# A nanobody against a predicted metal-binding protein

The starting design was a 123-residue nanobody that lay along a glutamate-rich helix of its target, a predicted metal-binding protein or possibly one domain of it. All structures and binding outcomes described here came from a computational model, not from experiment.

Target sequence: MGMKIGILHCLEATKVCAGCGCLDAFNLKKGSFTEYAKDDVLAAYFTCNGCKKQNCASPKEDKGMIEKVKRLQSEGIDVVHVGVCCENADGGFCERIEEIVEMIELKGIQIKNRTHV

Starting nanobody: QVQLVESGGGLVQAGGSLRLSCAASGAVDSLRYMTWFRQAPGKEREFVAAVNLNYGSTTYLPSVKGRFTISRDNAKNTVYLQMSSLKPEDTAVYYCGGLLKSSISILSSVAYWGQGTQVTVSS

Modelled complex:
Amino acid sequence: MGMKIGILHCLEATKVCAGCGCLDAFNLKKGSFTEYAKDDVLAAYFTCNGCKKQNCASPKEDKGMIEKVKRLQSEGIDVVHVGVCCENADGGFCERIEEIVEMIELKGIQIKNRTHV
Amino acid sequence: QVQLVESGGGLVQAGGSLRLSCAASGAVDSLRYMTWFRQAPGKEREFVAAVNLNYGSTTYLPSVKGRFTISRDNAKNTVYLQMSSLKPEDTAVYYCGGLLKSSISILSSVAYWGQGTQVTVSS
Repeated sequence: MGMKIGILHCLEATKVCAGCGCLDAFNLKKGSFTEYAKDDVLAAYFTCNGCKKQNCASPKEDKGMIEKVKRLQSEGIDVVHVGVCCENADGGFCERIEEIVEMIELKGIQIKNRTHV
Repeated sequence: QVQLVESGGGLVQAGGSLRLSCAASGAVDSLRYMTWFRQAPGKEREFVAAVNLNYGSTTYLPSVKGRFTISRDNAKNTVYLQMSSLKPEDTAVYYCGGLLKSSISILSSVAYWGQGTQVTVSS
């Protein structure tokens, strides 16, 4: 029985990103996915639901994000990779992404950096 | 390198309070979080609380939320864990941890650990 992997990526990036890099990386076991076996599956692909600069509610108060995290648990997601598009220019992460990662990790789901790199 | 030094542990009666301190020195600008973990004899080290050094947000183990408060003194590079309504099950060695800016995980990516400070809660 293979692992179930998820990818968390930036909503803003979806305006120009079709997801090809992340999906290719997973399908070909490249980038941050090199250690996965053929029977490991991509089982979740989801966004941060918005940006703080758009006056979005914090993730812990975002009913949509709360539901997504509950679903990750119920679907048995083992690991969520945080896409490169979630990183700030300085190599850090936006506050919303960091908060979402806290929500996921405290539910016992492993968190790893990056996708196609 | 970053060095973390805990202090403030001790013996306290159930229902009492205690404040732990963790002083950070060295390349502290490389840290994204400072955390508290604890380890009781025969158990695995358990996450207790974290403060994000960039955004100031805090996260707690559910069983301590409302009883423990993590805070920081920006001028002293020091993080505190204020513990109140202490219970015998809070007895453990408490460790300060530091997480690098390059890592997103708060549970599995602690880069620096302090030596620990003993907290003993008697009934």

Residues are numbered sequentially along each chain, not by an antibody scheme. Every swap was made in the binder, and every glutamate named below belongs to the target.

In the binder's CDR1, R32 formed a salt bridge with E98 and Y33 hydrogen-bonded to E102. In CDR2, N52 bonded to E98, T59 bonded to E102, and Y55 lay against E95 at the start of the helix. In CDR3, I104 nestled against the target's V82, F93 and V101, while the S105 side chain and the backbones of I106 and L107 bonded to E105. Framework residue F47 rested on the target's L106.

Each mutant was built from, and compared with, the best design up to that point, called the working design.

## CDR2 and the acidic helix

When S57R was introduced, the prediction was tighter binding. The serine in CDR2 had only grazed E102, whereas arginine formed salt bridges with E95, E98 and E102 and lay against E99. A long, positively charged side chain probably suited this cluster of carboxylates, at the small cost of a contact between the binder's Y55 and the target's C94. This mutant became the working design.

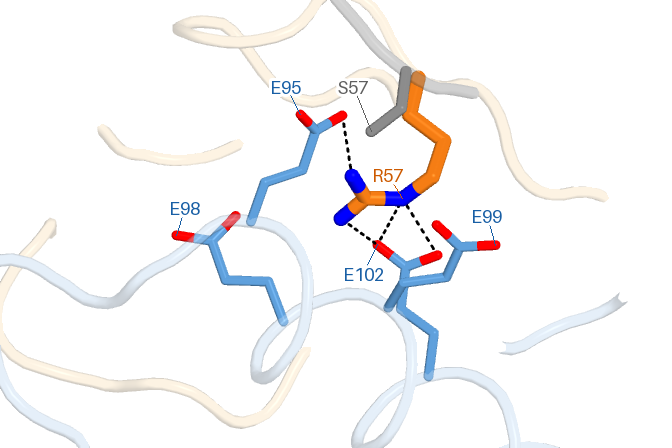
S57R beside target residues E95, E98, E99 and E102, with the old side chain in gray, the new one in orange and the target's residues in blue. Each close-up shows one of several predicted models, with close polar atoms joined by dashes; the discussion ignores those that don't recur across predictions.

For R57K, the model's output was impaired binding. Lysine kept the E102 salt bridge and the contact with E99, but lost the bridges to E95 and E98 and came near the like charge of the target's K60. A new bond from the binder's Y33 to E98 did not compensate. Charge alone seemed insufficient, perhaps because arginine's broad guanidinium group can span neighbouring carboxylates more readily. R57 stayed.

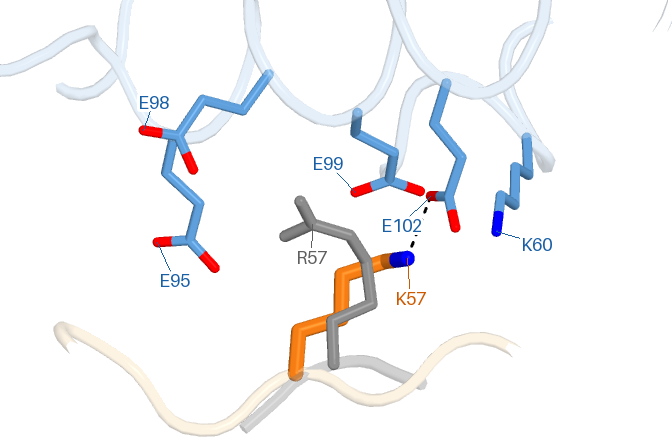
R57K with target residues K60, E95, E98, E99 and E102.

The model indicated that Y55D left binding about as strong as before. Tyrosine had bonded to the backbone of E95 and packed against E95 and E98. Aspartate gave up these contacts and put a negative charge near E95, and the binder's R57 lost its bridge to that residue. The contacts did not explain why this cost so little. The swap was not kept.

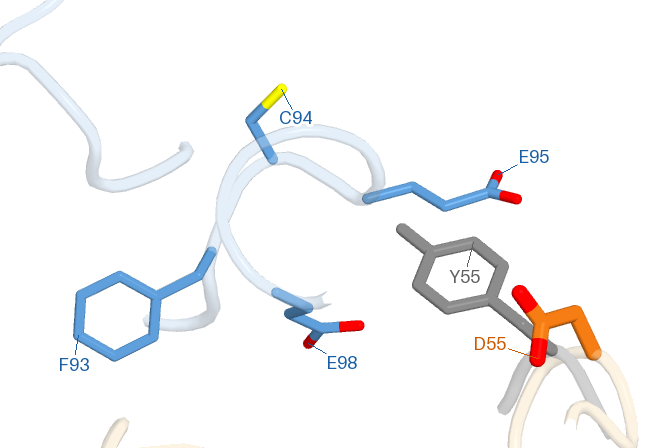
Y55D with target residues F93, C94, E95 and E98.

## Along the helix toward E105

The S105Y form of the binder was predicted to grip the target far less tightly. The CDR3 serine had donated a hydrogen bond to E105, and with tyrosine there the model found no reliable way to place the binder. The ring may have been too bulky for a spot so close to the helix. Serine was retained.

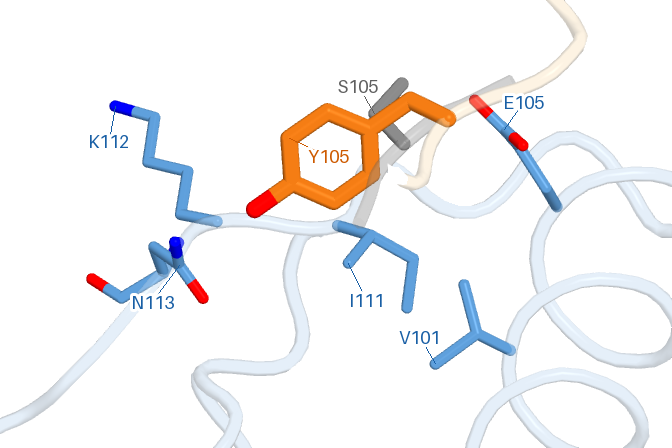
S105Y with target residues V101, E105, I111, K112 and N113.

Introducing S105D also gave much looser predicted binding, again without a trustworthy structure. Aspartate is far smaller than tyrosine, but it would replace a hydrogen-bond donor with a negative charge facing E105. Repulsion was a plausible cause, and the mutant was discarded.

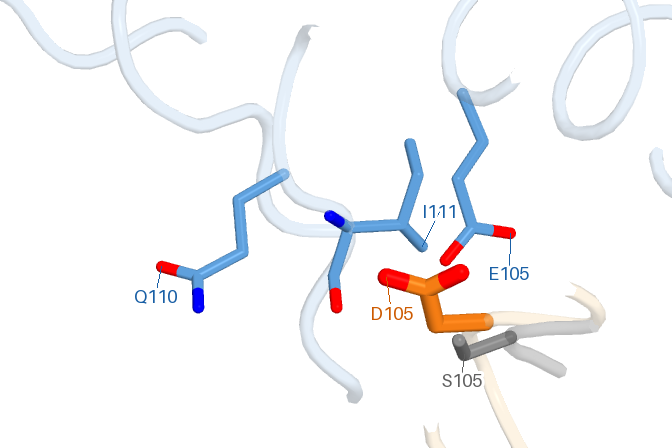
S105D laid onto the earlier design's pose, with target residues E105, Q110 and I111.

The output for Y33G+L107V was essentially unaltered predicted binding. Glycine removed the CDR1 tyrosine's hydrogen bond and packing with E102. In CDR3, valine preserved both leucine's packing on E105 and its backbone bond, which needs no particular side chain. Elsewhere in the binder, T59 and S108 gained contacts with E102 and E105 respectively, while R32 and I106 lost some packing. These shifts may have balanced out, and neither swap was carried forward.

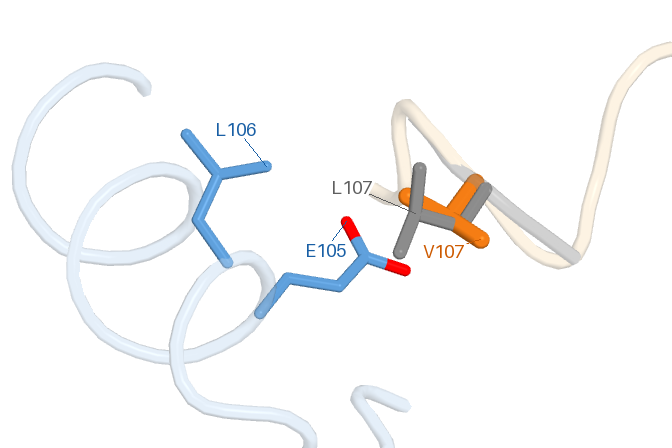
The L107V swap with target residues E105 and L106.

According to the model, I106R greatly weakened the interface. This CDR3 isoleucine had packed against E102 and the target's L106 while its backbone bonded to E105. The mutant had no dependable placement, so the cause could only be inferred: a long, charged side chain probably fitted poorly where a compact, nonpolar one had sat, even with glutamates nearby. I106 remained.

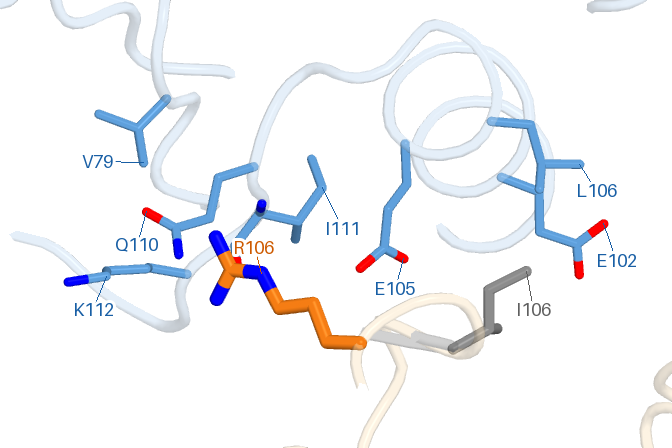
I106R laid onto the earlier design's pose, with target residues including E102, E105, L106 and I111.

The T59K mutant was predicted to hold the target far more weakly, and its position on the target was uncertain. The CDR2 threonine had combined a hydrogen bond to E102 with packing on the target's L106. Lysine could in principle pair with a glutamate, but it may have been too long for this close approach. The working design was unchanged.

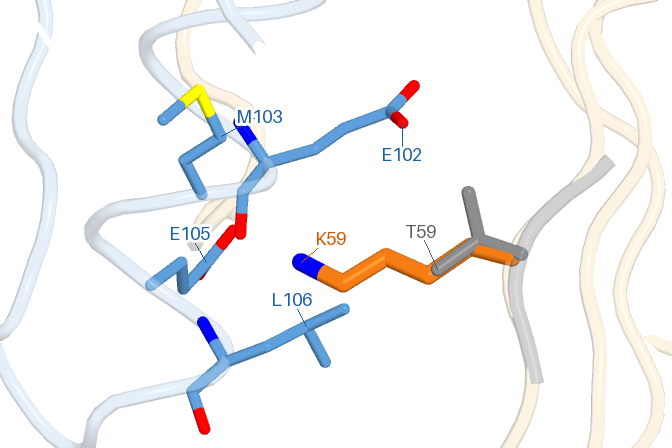
T59K laid onto the earlier design's pose, with target residues E102, M103, E105 and L106.

## The flanks of CDR2 and CDR3

With Y55H introduced, modelled binding held steady. Histidine still lay against E95, and it traded tyrosine's bond to the E95 backbone for a hydrogen bond to E98. Together with the aspartate mutant, this suggested that tyrosine's particular contacts were dispensable. The swap was not adopted.

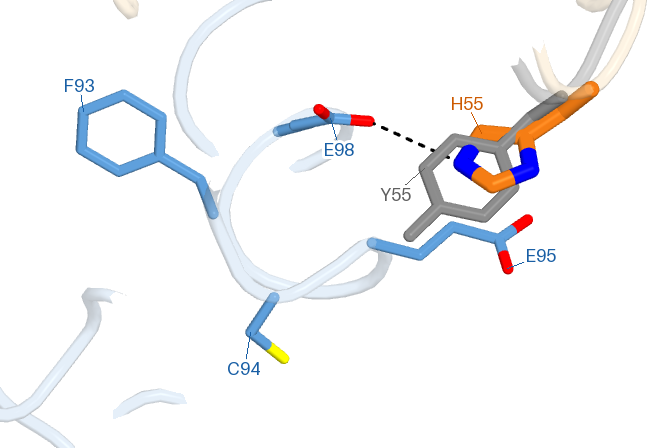
Y55H with target residues F93, C94, E95 and E98.

For Y55I+S102T, the model returned improved binding. Isoleucine in CDR2 kept only the packing on E95, and threonine in CDR3 kept serine's backbone bond to the target's N113. The binder's R57 lost its bridge to E95, and its I106 lost contact with the target's L106, so the contacts did not account for the gain. Both new residues are beta-branched and might have steadied their loops, but neither was tested alone. Both entered the working design.

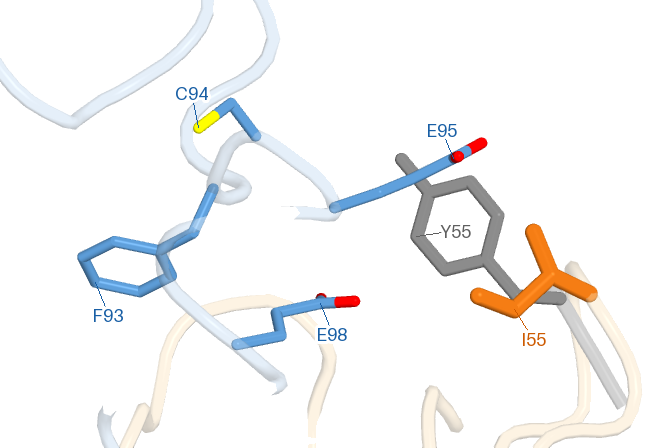
The Y55I swap with target residues F93, C94, E95 and E98.

The model predicted that R57L+S105T severely weakened the interface. Leucine could not reproduce arginine's salt bridge with E102. Threonine kept a hydroxyl but added a methyl group where serine had bonded to E105 and touched the target's I111. No credible complex emerged, and either swap or both could have been responsible. Both were dropped.

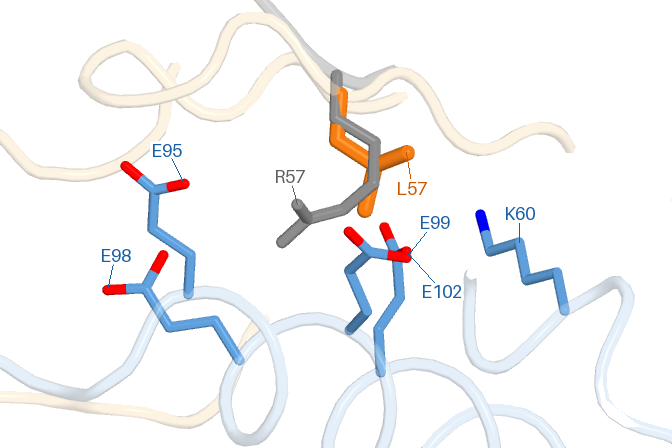
The R57L swap with target residues K60, E95, E98, E99 and E102.

The N52F+T58I form was likewise expected to grip far less tightly, and the model could not settle on a binding position. In CDR2, asparagine had hydrogen-bonded to E98, while threonine had only brushed the target's K60. Putting larger, nonpolar groups against this charged surface may have caused the loss, though their effects could not be separated. The pair was set aside.

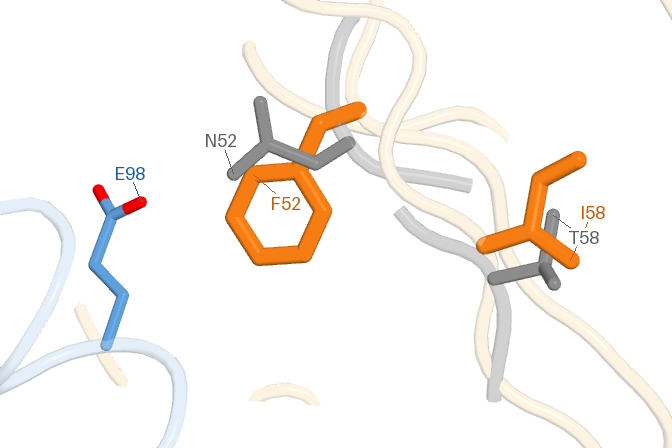
N52F+T58I with target residue E98.

Introducing S108T left predicted binding about level. Serine and threonine alike made only glancing contact with E105 and the target's I111, so this edge of CDR3 probably had room for a methyl group. The binder's I104 lost its contacts with the target's N113, and I106 its packing on E102, without evident penalty. S108 was kept.

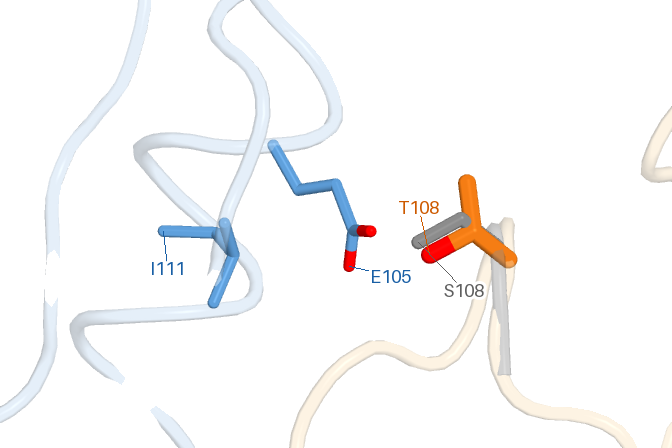
S108T with target residues E105 and I111.

## CDR1, CDR2 and the central glutamates

The model's result for R32Y was impaired binding. Tyrosine preserved the CDR1 arginine's bond to the backbone of the target's F93 and its packing on E98, but the salt bridge with E98 became an ordinary hydrogen bond. With so much else conserved, the missing charge was the likeliest explanation. R32 stayed in place.

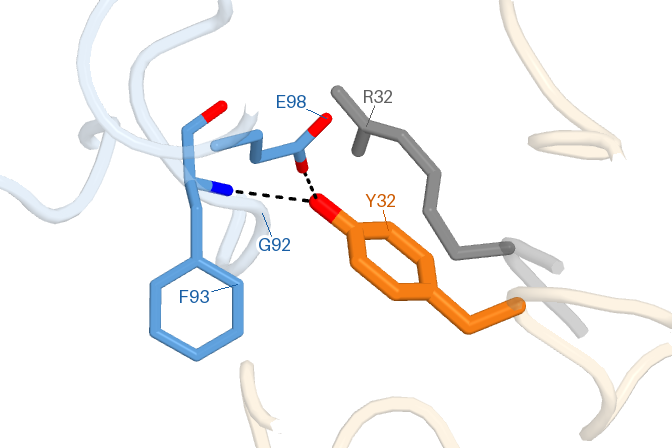
R32Y with target residues G92, F93 and E98.

The model indicated that Y33R strengthened the interface. Tyrosine's hydrogen bond to E102 became a salt bridge, and the arginine also packed against E98. Elsewhere in the binder, R57 gained a bridge to E99, and K101 settled against the target's loop residues D90 and G92. The binder's N52 and T102 lost their bonds to E98 and the target's N113, and T59 left the target's L106. Since the earlier mutant carrying glycine at 33 had been roughly neutral, tyrosine had probably added little where a positive charge could do more. This mutant became the working design.

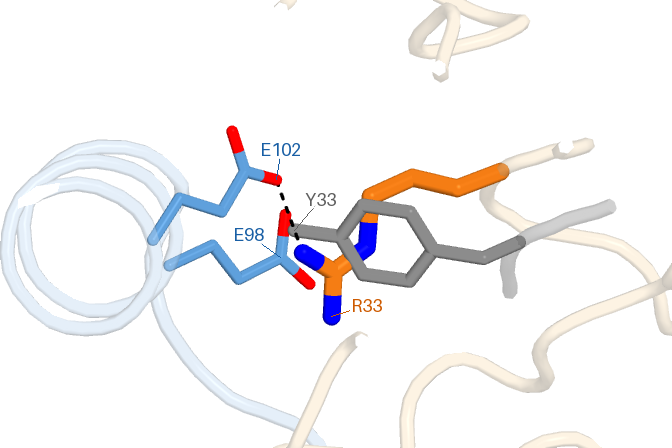
Y33R with target residues E98 and E102.

The S105R form of the binder was predicted to grip far less tightly, with no convincing arrangement of the two proteins. Arginine offered the opposite charge to E105, yet it fared as badly as tyrosine and aspartate. Every replacement tried here was larger than serine, so limited room was the simplest common explanation. The swap was rejected.

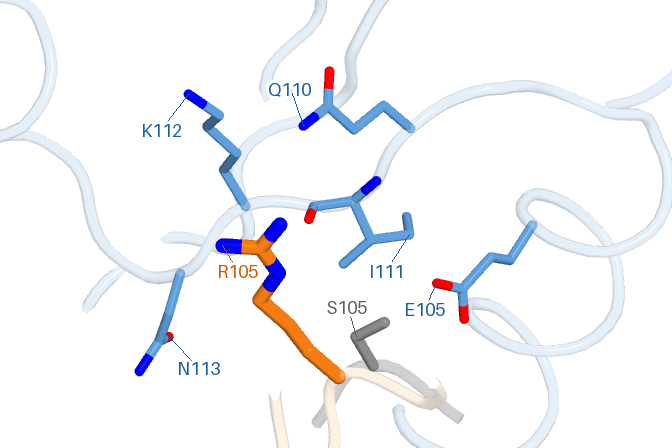
S105R laid onto the earlier design's pose, with target residues E105, Q110, I111, K112 and N113.

When R57S restored the original serine, the prediction was looser binding. A hydrogen bond to E99 replaced the salt bridges with E99 and E102. The binder's N52, T59 and K101 picked up bonds to the target's E98, K60 and F93 respectively, but these did not make up the difference. Arginine at 57 thus appeared to matter even with R33 present, and it was retained.

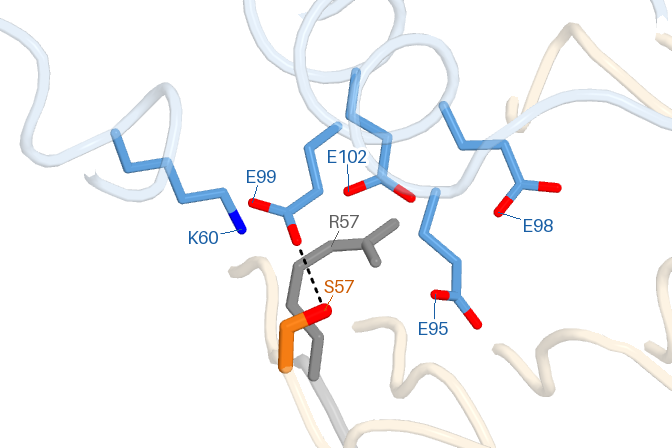
R57S with target residues K60, E95, E98, E99 and E102.

## The interface as a whole

The best design carried Y33R+Y55I+S57R+S102T. Its predicted binding was far better than that of the starting nanobody, and the model was confident of its interface.

Final nanobody: QVQLVESGGGLVQAGGSLRLSCAASGAVDSLRRMTWFRQAPGKEREFVAAVNLNIGRTTYLPSVKGRFTISRDNAKNTVYLQMSSLKPEDTAVYYCGGLLKTSISILSSVAYWGQGTQVTVSS

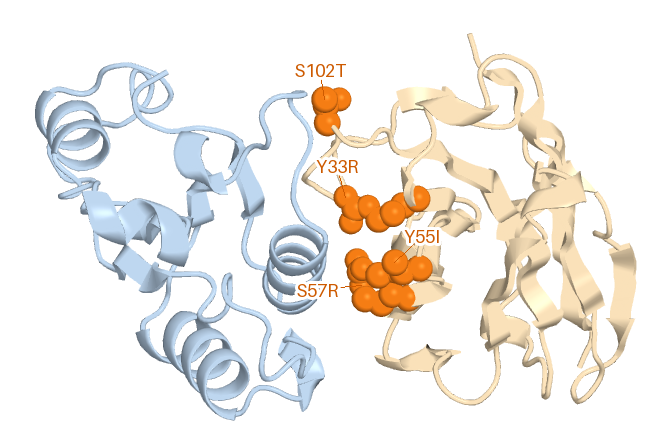
The whole final complex, with the target in pale blue, the binder in pale orange and the side chains that differ from the start as orange spheres.

The predictions favored arginine at binder positions 32, 33 and 57, facing E98, E99 and E102. Tyrosine did less well at 32 and 33, as did lysine or serine at 57. Position 55 was permissive, and isoleucine there was favored together with threonine at 102. The binder's I104, against the target's F93 and V101, and F47, against the target's L106, supplied nonpolar packing, although neither was varied.

Where the binder pressed close to the helix, the predictions favored compact side chains: serine at 105 to bond with E105, threonine at 59 to bond with E102, and nonpolar isoleucine at 106. They argued against bulk or charge at these positions, and against making 52 and 58 larger and nonpolar together. On this acidic target, positive charge was predicted to help only where a long side chain appeared to have room to reach a glutamate.